# Redesigning a minibinder against a PDZ domain-containing protein

The target is a PDZ domain-containing protein from Deuterostomia.

Target sequence: MDSFKVVLEGPAPWGFRLQGGKDFNVPLSISRLTPGGKAAQAGVSVGDWVLSIDGENAGGLTHIEAQNKIRACGERLSLGLSRAQPPQSKPQKLH

Starting binder: GKSLIEQLESLIDYDDEQDPFYNKLDTAVQFFAYIKMGKTDIAENAHNKLKSFFKDHKNDPRLQKAKPIIIELIKEYLPDYDLQEVLNQ

The predicted pose of the binder on its target:
């Protein structure tokens, strides 16, 4: 598994949205980027799997729990991400 | 014409990352989108989240604006669930 970390300097907005989570029975991933926003400038891509938020495992979080952890960040947000390319495992876009 | 899901999504302010209302509205949009794509295993979770959303925000004018669209989406995608449980929060 090829994972990487990005660090976004605050304050919000961070410039991304999530899809999925435990309540959707699919892994958490990046669904949107604000063009020119902090996440985009840091190299985040749509479809990146979100493995951790501020060093804490994100794999068991519901969608709202993940959003709450991100919203609770102050001046610095750390995301553990994966862009691994197993066949047909990329998150499905909803729109 | 926009679909009902697109109409609901159009009410989200994506630049307001700190407001719980928009996060919950986005969650509702995603539930309907996944169910429309055939992921019906999450229908009970969607119903429960809609009940909480209506309870938590029952006096929010933004929910009153979204409500007619959500009602139509429940009728279309959650027909086996009691709409009145959502509305009577």
């Amino acid at each position: 598994m090829d994972s990487f970390k990005v660090v976004l300097e605050g304050p919000a907005p961070w410039g991304f949205r999530l899809q999925g989570g435990k309540d959707f029975n699919v892994p958490l991933s990046i669904s949107r980027l604000t063009p020119g926003g902090k996440a985009a400038q840091a190299g985040v891509s749509v479809g990146d799997w979100v493995l951790s938020i501020d060093g804490e495992n994100a794999g068991g979080l519901t969608h709202i729990e993940a959003q709450n952890k991100i919203r609770a960040c102050g001046e610095r947000l750390s995301l553990g991400l994966s862009r691994a390319q197993p066949p047909q495992s990329k998150p499905q876009k909803l729109h | 014409g926009k679909s009902l899901i697109e109409q609901l999504e159009s009410l989200i302010d994506y630049d307001d990352e700190q407001d719980p209302f928009y996060n919950k509205l986005d969650t509702a949009v995603q539930f309907f989108a996944y169910i429309k794509m055939g992921k019906t295993d999450i229908a009970e979770n969607a119903h429960n989240k809609l009940k909480s959303f209506f309870k938590d925000h029952k006096n929010d004018p933004r929910l009153q604006k979204a409500k007619p669209i959500i009602i139509e989406l429940i009728k279309e995608y959650l027909p086996d669930y009691d709409l009145q449980e959502v509305l009577n929060q």

All structures and binding changes here come from a model's prediction of each variant's interface, not from measurements.

## Design 1

The starting binder is the first template, meaning the best design so far. The changes are Glu9 to Gln, Asp26 to Glu, Gln30 to Leu and Lys39 to Tyr. On the target, Glu9 hydrogen-bonds to His95, Asp26 grazes Arg17, Gln30 hydrogen-bonds to the Leu18 and Gly20 backbone, and Lys39 rests against Asn25 and Val26.

The modelled interaction gets much weaker. Glu26 gains a salt bridge to the target's Arg17, but Gln9 loses contact, Tyr39 keeps only Val26, and Leu30 cannot make the backbone hydrogen bonds. Those losses probably outweigh the gain.

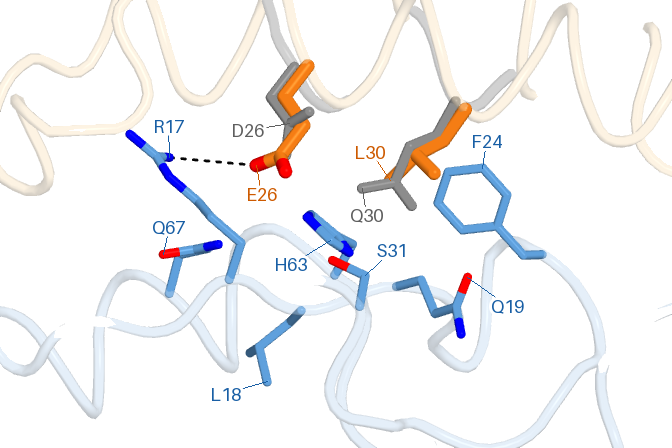
Gln30 to Leu and Asp26 to Glu, with old side chains gray, new ones orange, and target residues including Arg17, Leu18 and Phe24 blue. The close-ups each come from a single predicted structure, whose polar contacts are dashed; the text follows the consensus of the predictions, so the two can differ.

## Design 2

Pro20, in helix 2, goes to Asp, and Phe53, in helix 3, to Leu. Pro20 only brushes the target's Arg71, and Phe53 has no stable contact.

This pair is expected to enhance affinity and becomes the template. Asp20 forms a salt bridge with Arg71, and the binder's Thr27 now meets the target's His63. The charge pair is the likelier cause, though Leu53 could act indirectly.

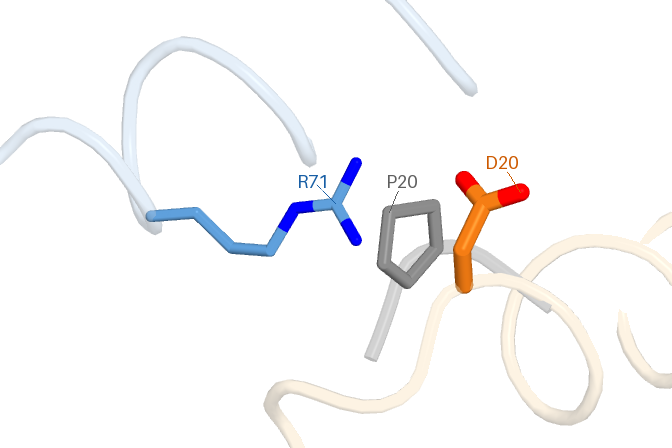
Pro20 to Asp beside the target's Arg71.

## Design 3

Tyr34 becomes Phe and Glu44 becomes Gly. Tyr34 lies against the target's Phe24, Val26 and Leu94, while Glu44 makes no lasting contact.

Predicted binding is essentially unchanged, so the template stays. Phe34 keeps Phe24 and Val26 and trades Leu94 for Gln19, suggesting that the hydroxyl is dispensable.

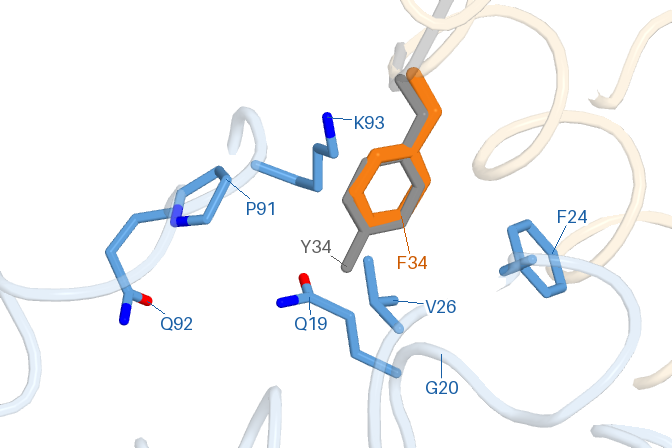
Tyr34 to Phe among the target's Gln19, Phe24 and Val26.

## Design 4

Tyr34 to Phe returns, with Lys24 to Asp, His47 to Tyr and Lys49 to Phe. Both lysines skim the target's Ile64, and His47 is off the interface.

By the model, this design is more likely to bind, and all four changes carry forward. Phe49 settles against Ile64, and the binder's Asp26 gains a salt bridge to the target's Arg17. Asp24 and Tyr47 make no stable contact. A ring plausibly suits nonpolar Ile64 better than lysine does, but no change is isolated.

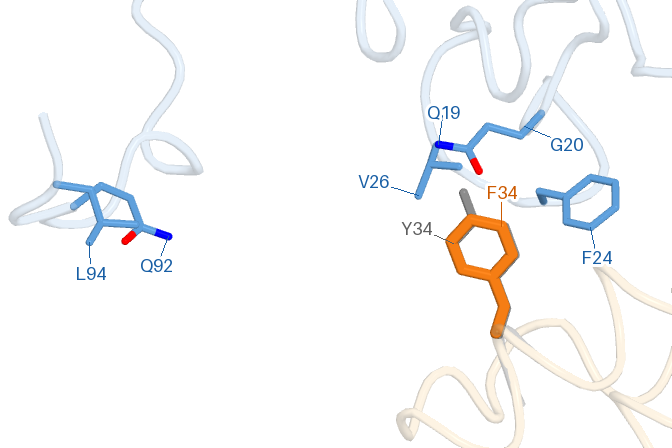
Tyr34 to Phe near the target's Phe24, Val26 and Leu94.

## Design 5

Glu17 changes to Ala and Asn23 to Thr. Glu17, on a binder loop, hydrogen-bonds to the backbone of the target's Trp14, Gly15 and Phe16. Asn23 hydrogen-bonds to the target's Arg17.

The changes are expected to reduce affinity and are dropped. Thr23 bonds to the target's Arg71 instead, and Ala17 leaves the backbone unpartnered. That stretch corresponds to the PDZ loop that typically holds a peptide's terminal carboxylate, which Glu17 probably mimics.

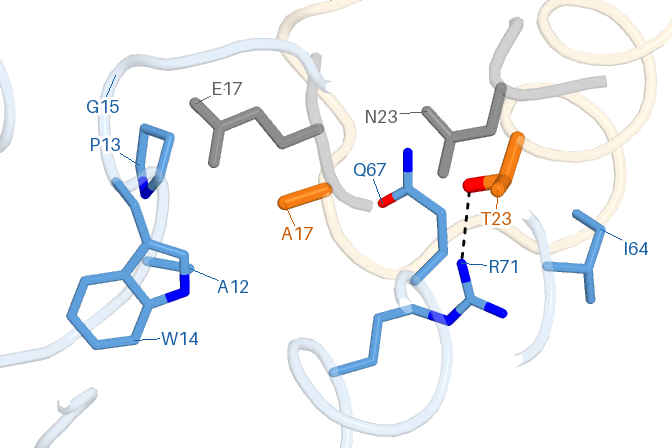
Glu17 to Ala and Asn23 to Thr, with the target's Trp14, Gly15 and Arg71.

## Design 6

Asp26 goes to Glu and Thr27 to Ile, both in helix 2. Asp26 pairs with the target's Arg17, and Thr27 touches the target's Phe24 and His63.

The modelled interaction gets stronger, making this the template. Glu26 keeps the salt bridge and also lies along Arg17, while Ile27 extends to the target's Ile64. Both seem to add contact while preserving what was there.

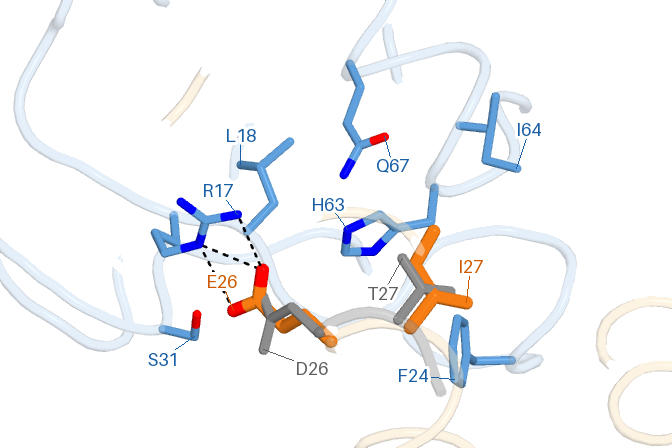
Thr27 to Ile and Asp26 to Glu, with the target's Arg17, Phe24, His63 and Ile64.

## Design 7

Two loop charges are reversed: Glu17 to Arg and Lys39 to Glu. Glu17 holds the backbone of the target's Trp14 to Phe16, and Lys39 contacts its Asn25 and Val26.

The model finds this design far less likely to bind, and the template stands. The binder's new Arg17 makes no stable contact, and Glu39 only grazes the target. Arginine donates hydrogen bonds, so it probably cannot satisfy backbone NH groups that need an acceptor.

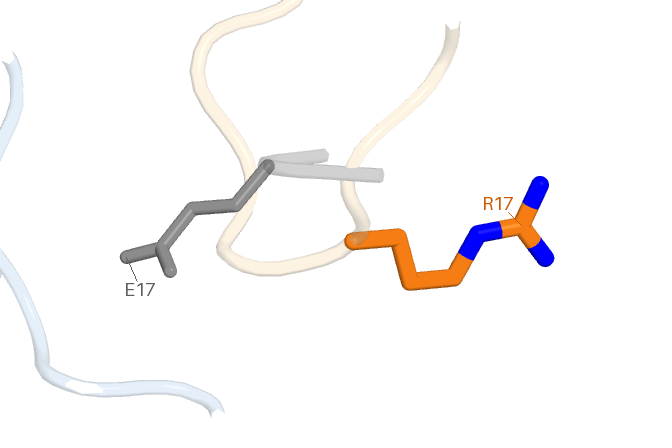
Glu17 to Arg, with the old binder laid onto the new pose and no target residue close enough to draw.

## Design 8

Asn23 becomes Ile and Glu26 becomes Tyr. Both old side chains make polar contacts with the target's Arg17.

Predicted affinity falls, so neither is kept. Ile23 touches the target's Gln67, and Tyr26 lies against its Arg17 and Arg32 and hydrogen-bonds to Ser31. These contacts apparently fail to repay the lost hydrogen bond and salt bridge.

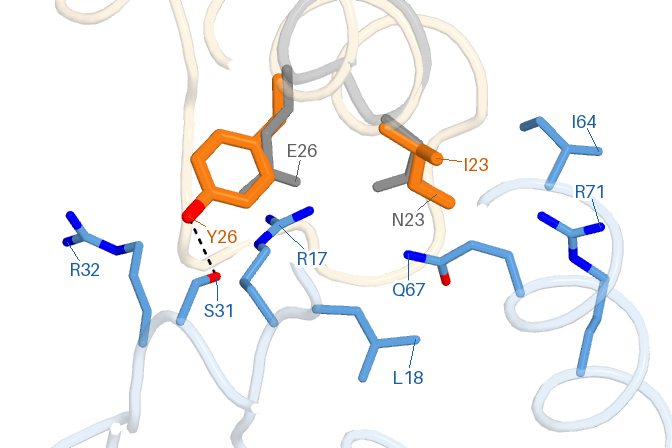
Glu26 to Tyr and Asn23 to Ile, with the target's Arg17, Ser31 and Gln67.

## Design 9

The changes are Tyr14 to Trp, Glu17 to Phe, Asp24 to Phe and Asn45 to Arg. On the target, Tyr14 leans on Arg17 and Arg32, Glu17 holds the loop backbone, Asp24 brushes Ile64, and Asn45 bonds to the Asp23 backbone.

The modelled interaction weakens sharply, and the set is discarded. Trp14 preserves the tyrosine's contacts, the binder's new Phe24 meets Ile64, and Arg45 adds hydrogen bonds. Phe17 touches the target loop but cannot bond to its backbone, making it the main suspect.

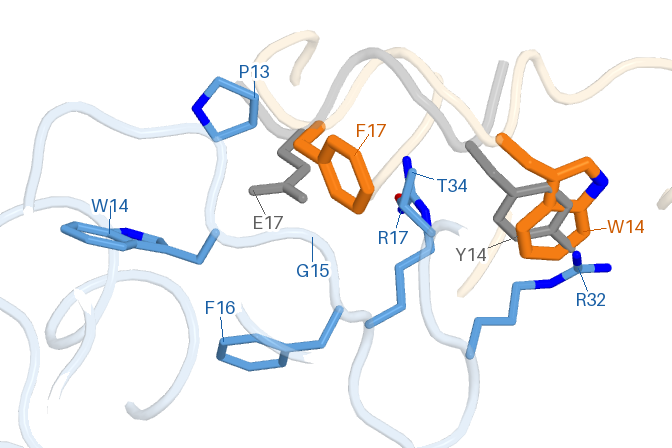
Glu17 to Phe and Tyr14 to Trp, with the target's Pro13, Gly15, Arg17 and Arg32.

## Design 10

Tyr14 goes to Arg, Asp20 to Ser, Ile42 to Met and Asn45 to His. Their target partners are, respectively, Arg17 and Arg32, Arg71, Phe24 and Asn25, and the Asp23 backbone.

A large drop in affinity is expected, and the template is retained. The model cannot place this binder reliably, so contacts offer no explanation. Adding a positive charge near two arginines while removing a salt bridge could contribute.

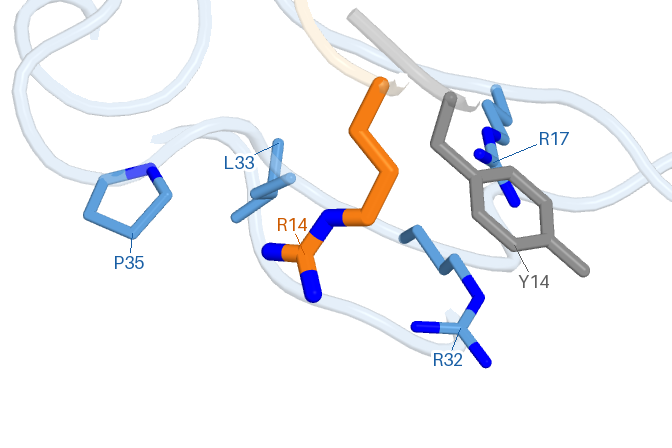
Tyr14 to Arg, with the target's Arg17 and Arg32.

## Design 11

Ile27 changes to Tyr and Phe34 to His. Ile27 sits against the target's Phe24, His63 and Ile64, and Phe34 against its Gln19, Phe24 and Val26.

This design is less likely to bind, by the model, and is set aside. Tyr27 adds hydrogen bonds, but His34 keeps only Phe24, and the binder's Phe49 leaves Ile64. Lost nonpolar contact may be the cost.

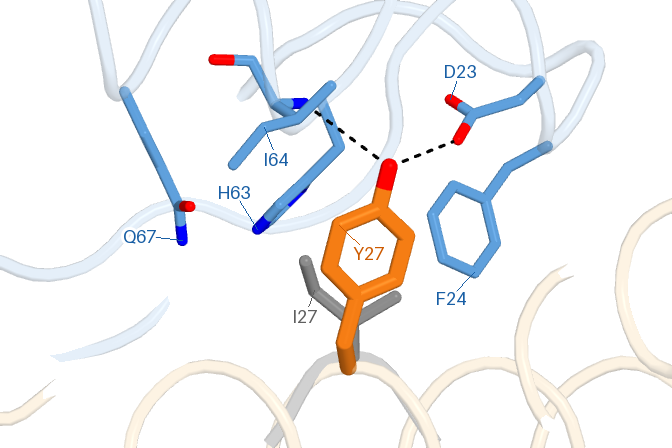
Ile27 to Tyr among the target's Asp23, Phe24, His63 and Ile64.

## Design 12

Here the changes are Glu26 to Arg, Ile27 to Thr, Phe34 to Tyr and Lys39 to Arg. Glu26 pairs with the target's Arg17, while the other three line the surface around its Phe24, Val26 and Ile64.

Modelled binding is much weaker, so none carries forward. Arg26 puts a positive charge beside Arg17, a likely source of repulsion. Thr27 loses Ile64, Tyr34 keeps only Phe24, and Arg39 shifts to the Phe24 backbone.

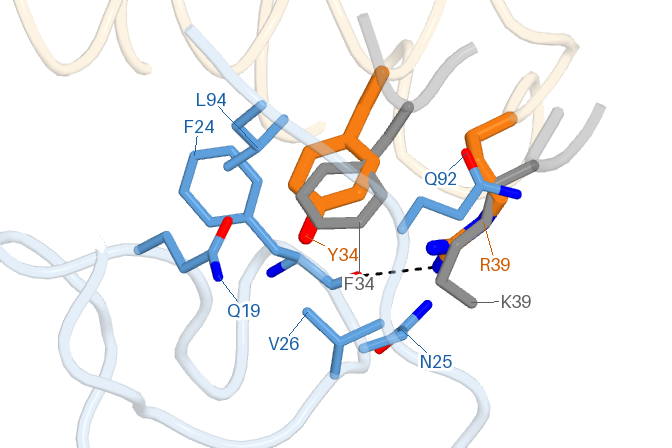
Phe34 to Tyr and Lys39 to Arg, with the target's Phe24, Asn25 and Val26.

## Design 13

Asn23 becomes Arg and Glu26 becomes Tyr, replacing two partners of the target's Arg17.

The pair is expected to reduce affinity and is not kept. Tyr26 again gives up the salt bridge and bonds to the target's Ser31. Arg23 lands near the target's Arg71, where like charges probably add a penalty.

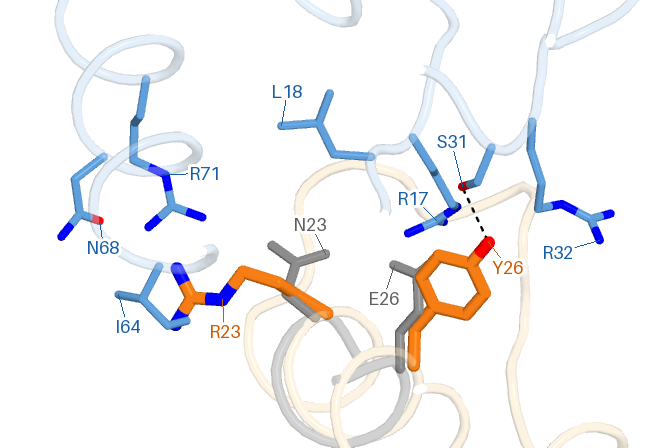
Glu26 to Tyr and Asn23 to Arg, with the target's Arg17, Ser31 and Arg71.

## Design 14

Glu17 goes to Asp, Glu26 to Gly, Gln30 to Met and Phe49 to Tyr. On the target, Glu17 and Gln30 bond to backbone, Glu26 pairs with Arg17, and Phe49 covers Ile64.

The model rates binding far less likely, leaving the template in place. Asp17 and Met30 lose the backbone bonds, Gly26 loses the salt bridge, and Tyr49 only skims Ile64. The damage is probably cumulative.

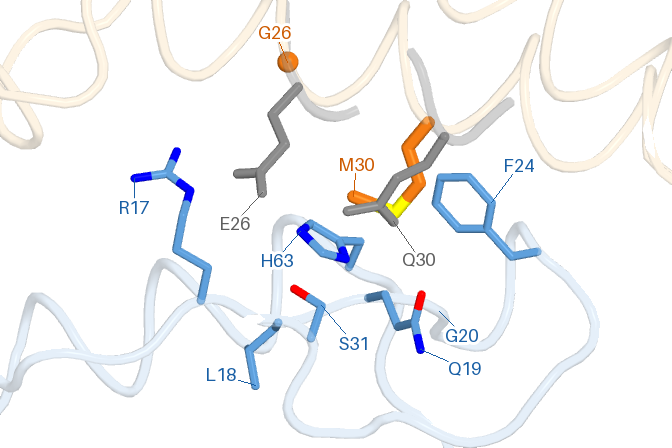
Gln30 to Met and Glu26 to Gly, with the target's Arg17, Leu18, Gly20 and Phe24.

## Design 15

Glu17 changes to Asp and Lys39 to Gln. Glu17 bonds to the backbone of the target's Trp14, Gly15 and Phe16, and Lys39 rests on its Asn25 and Val26.

The modelled interaction gets weaker, and both are dropped. Asp17 reaches Trp14 and Gly15 but not Phe16, suggesting it is too short. Gln39 may share the blame, as it trades lysine's contacts for a bond to the target's Phe24 backbone.

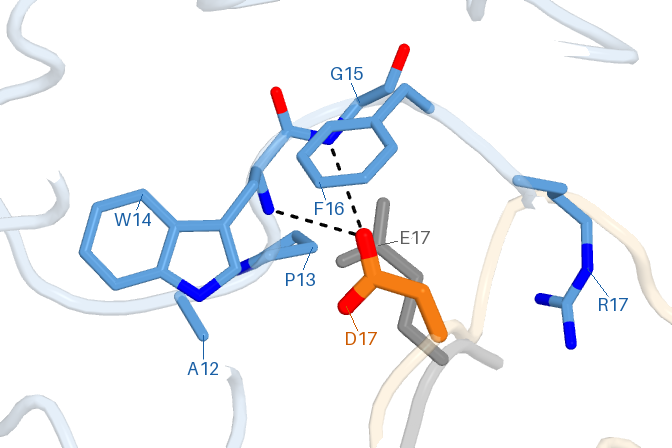
Glu17 to Asp beside the target's Trp14, Gly15 and Phe16.

## Design 16

Tyr14 becomes Lys and Asp41 becomes Asn. Tyr14 lies against the target's Arg17 and Arg32, and Asp41 hydrogen-bonds to its Asn25.

Affinity is expected to decline, so the template stays. Lys14 keeps a backbone bond to Arg17 but no longer lies against it, and Asn41 loses the Asn25 bond. Either loss could be responsible.

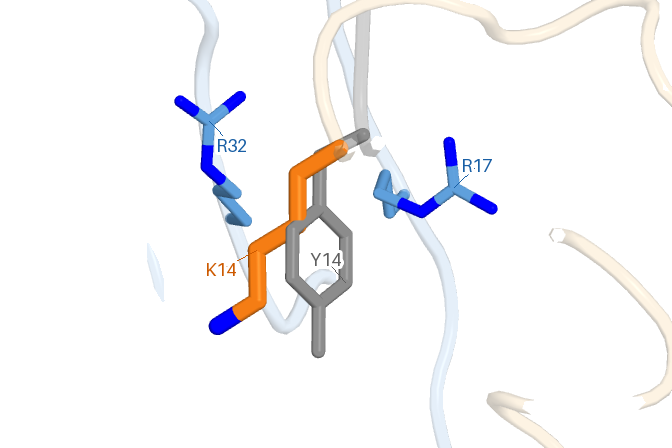
Tyr14 to Lys beside the target's Arg17 and Arg32.

## What the predictions favor

Design 6 is the best overall, with a confidently modelled interface and much stronger predicted binding than the start. It carries Asp20, Asp24, Glu26, Ile27, Phe34, Tyr47, Phe49 and Leu53.

Final binder: GKSLIEQLESLIDYDDEQDDFYNDLEIAVQFFAFIKMGKTDIAENAYNFLKSLFKDHKNDPRLQKAKPIIIELIKEYLPDYDLQEVLNQ

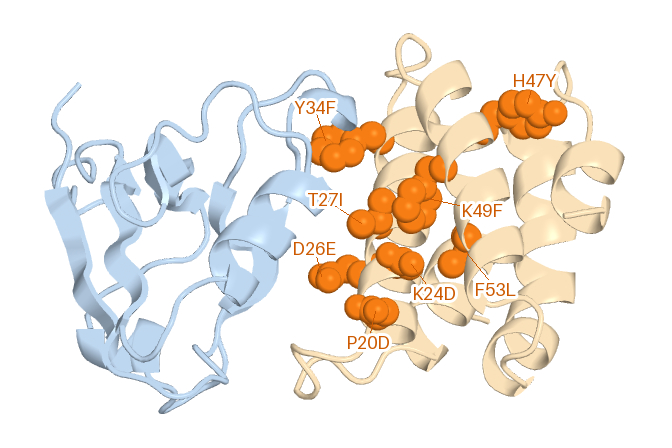
The final complex, with the target pale blue, the binder pale orange, and side chains that differ from the start as orange spheres.

Changes always came in groups, so preferences at single positions are inferences. The predictions favor Glu at binder position 17, long enough to reach the backbone of the target's Trp14 to Phe16, and Gln at 30 for the Leu18 and Gly20 backbone. The target's arginines suit acidic or polar partners: Glu26 and Asn23 for Arg17, Asp20 for Arg71, and Glu9 for Arg32, with an aromatic ring at binder position 14.

The target's Phe24, Val26 and Ile64 favor nonpolar cover from the binder's Ile27, Phe31, Phe34, Ile42 and Phe49. Nearby, the binder's Lys39, Asp41 and Asn45 appear best left alone. Avoid positive charges beside the target's arginines, and avoid giving up backbone hydrogen bonds or salt bridges for extra bulk.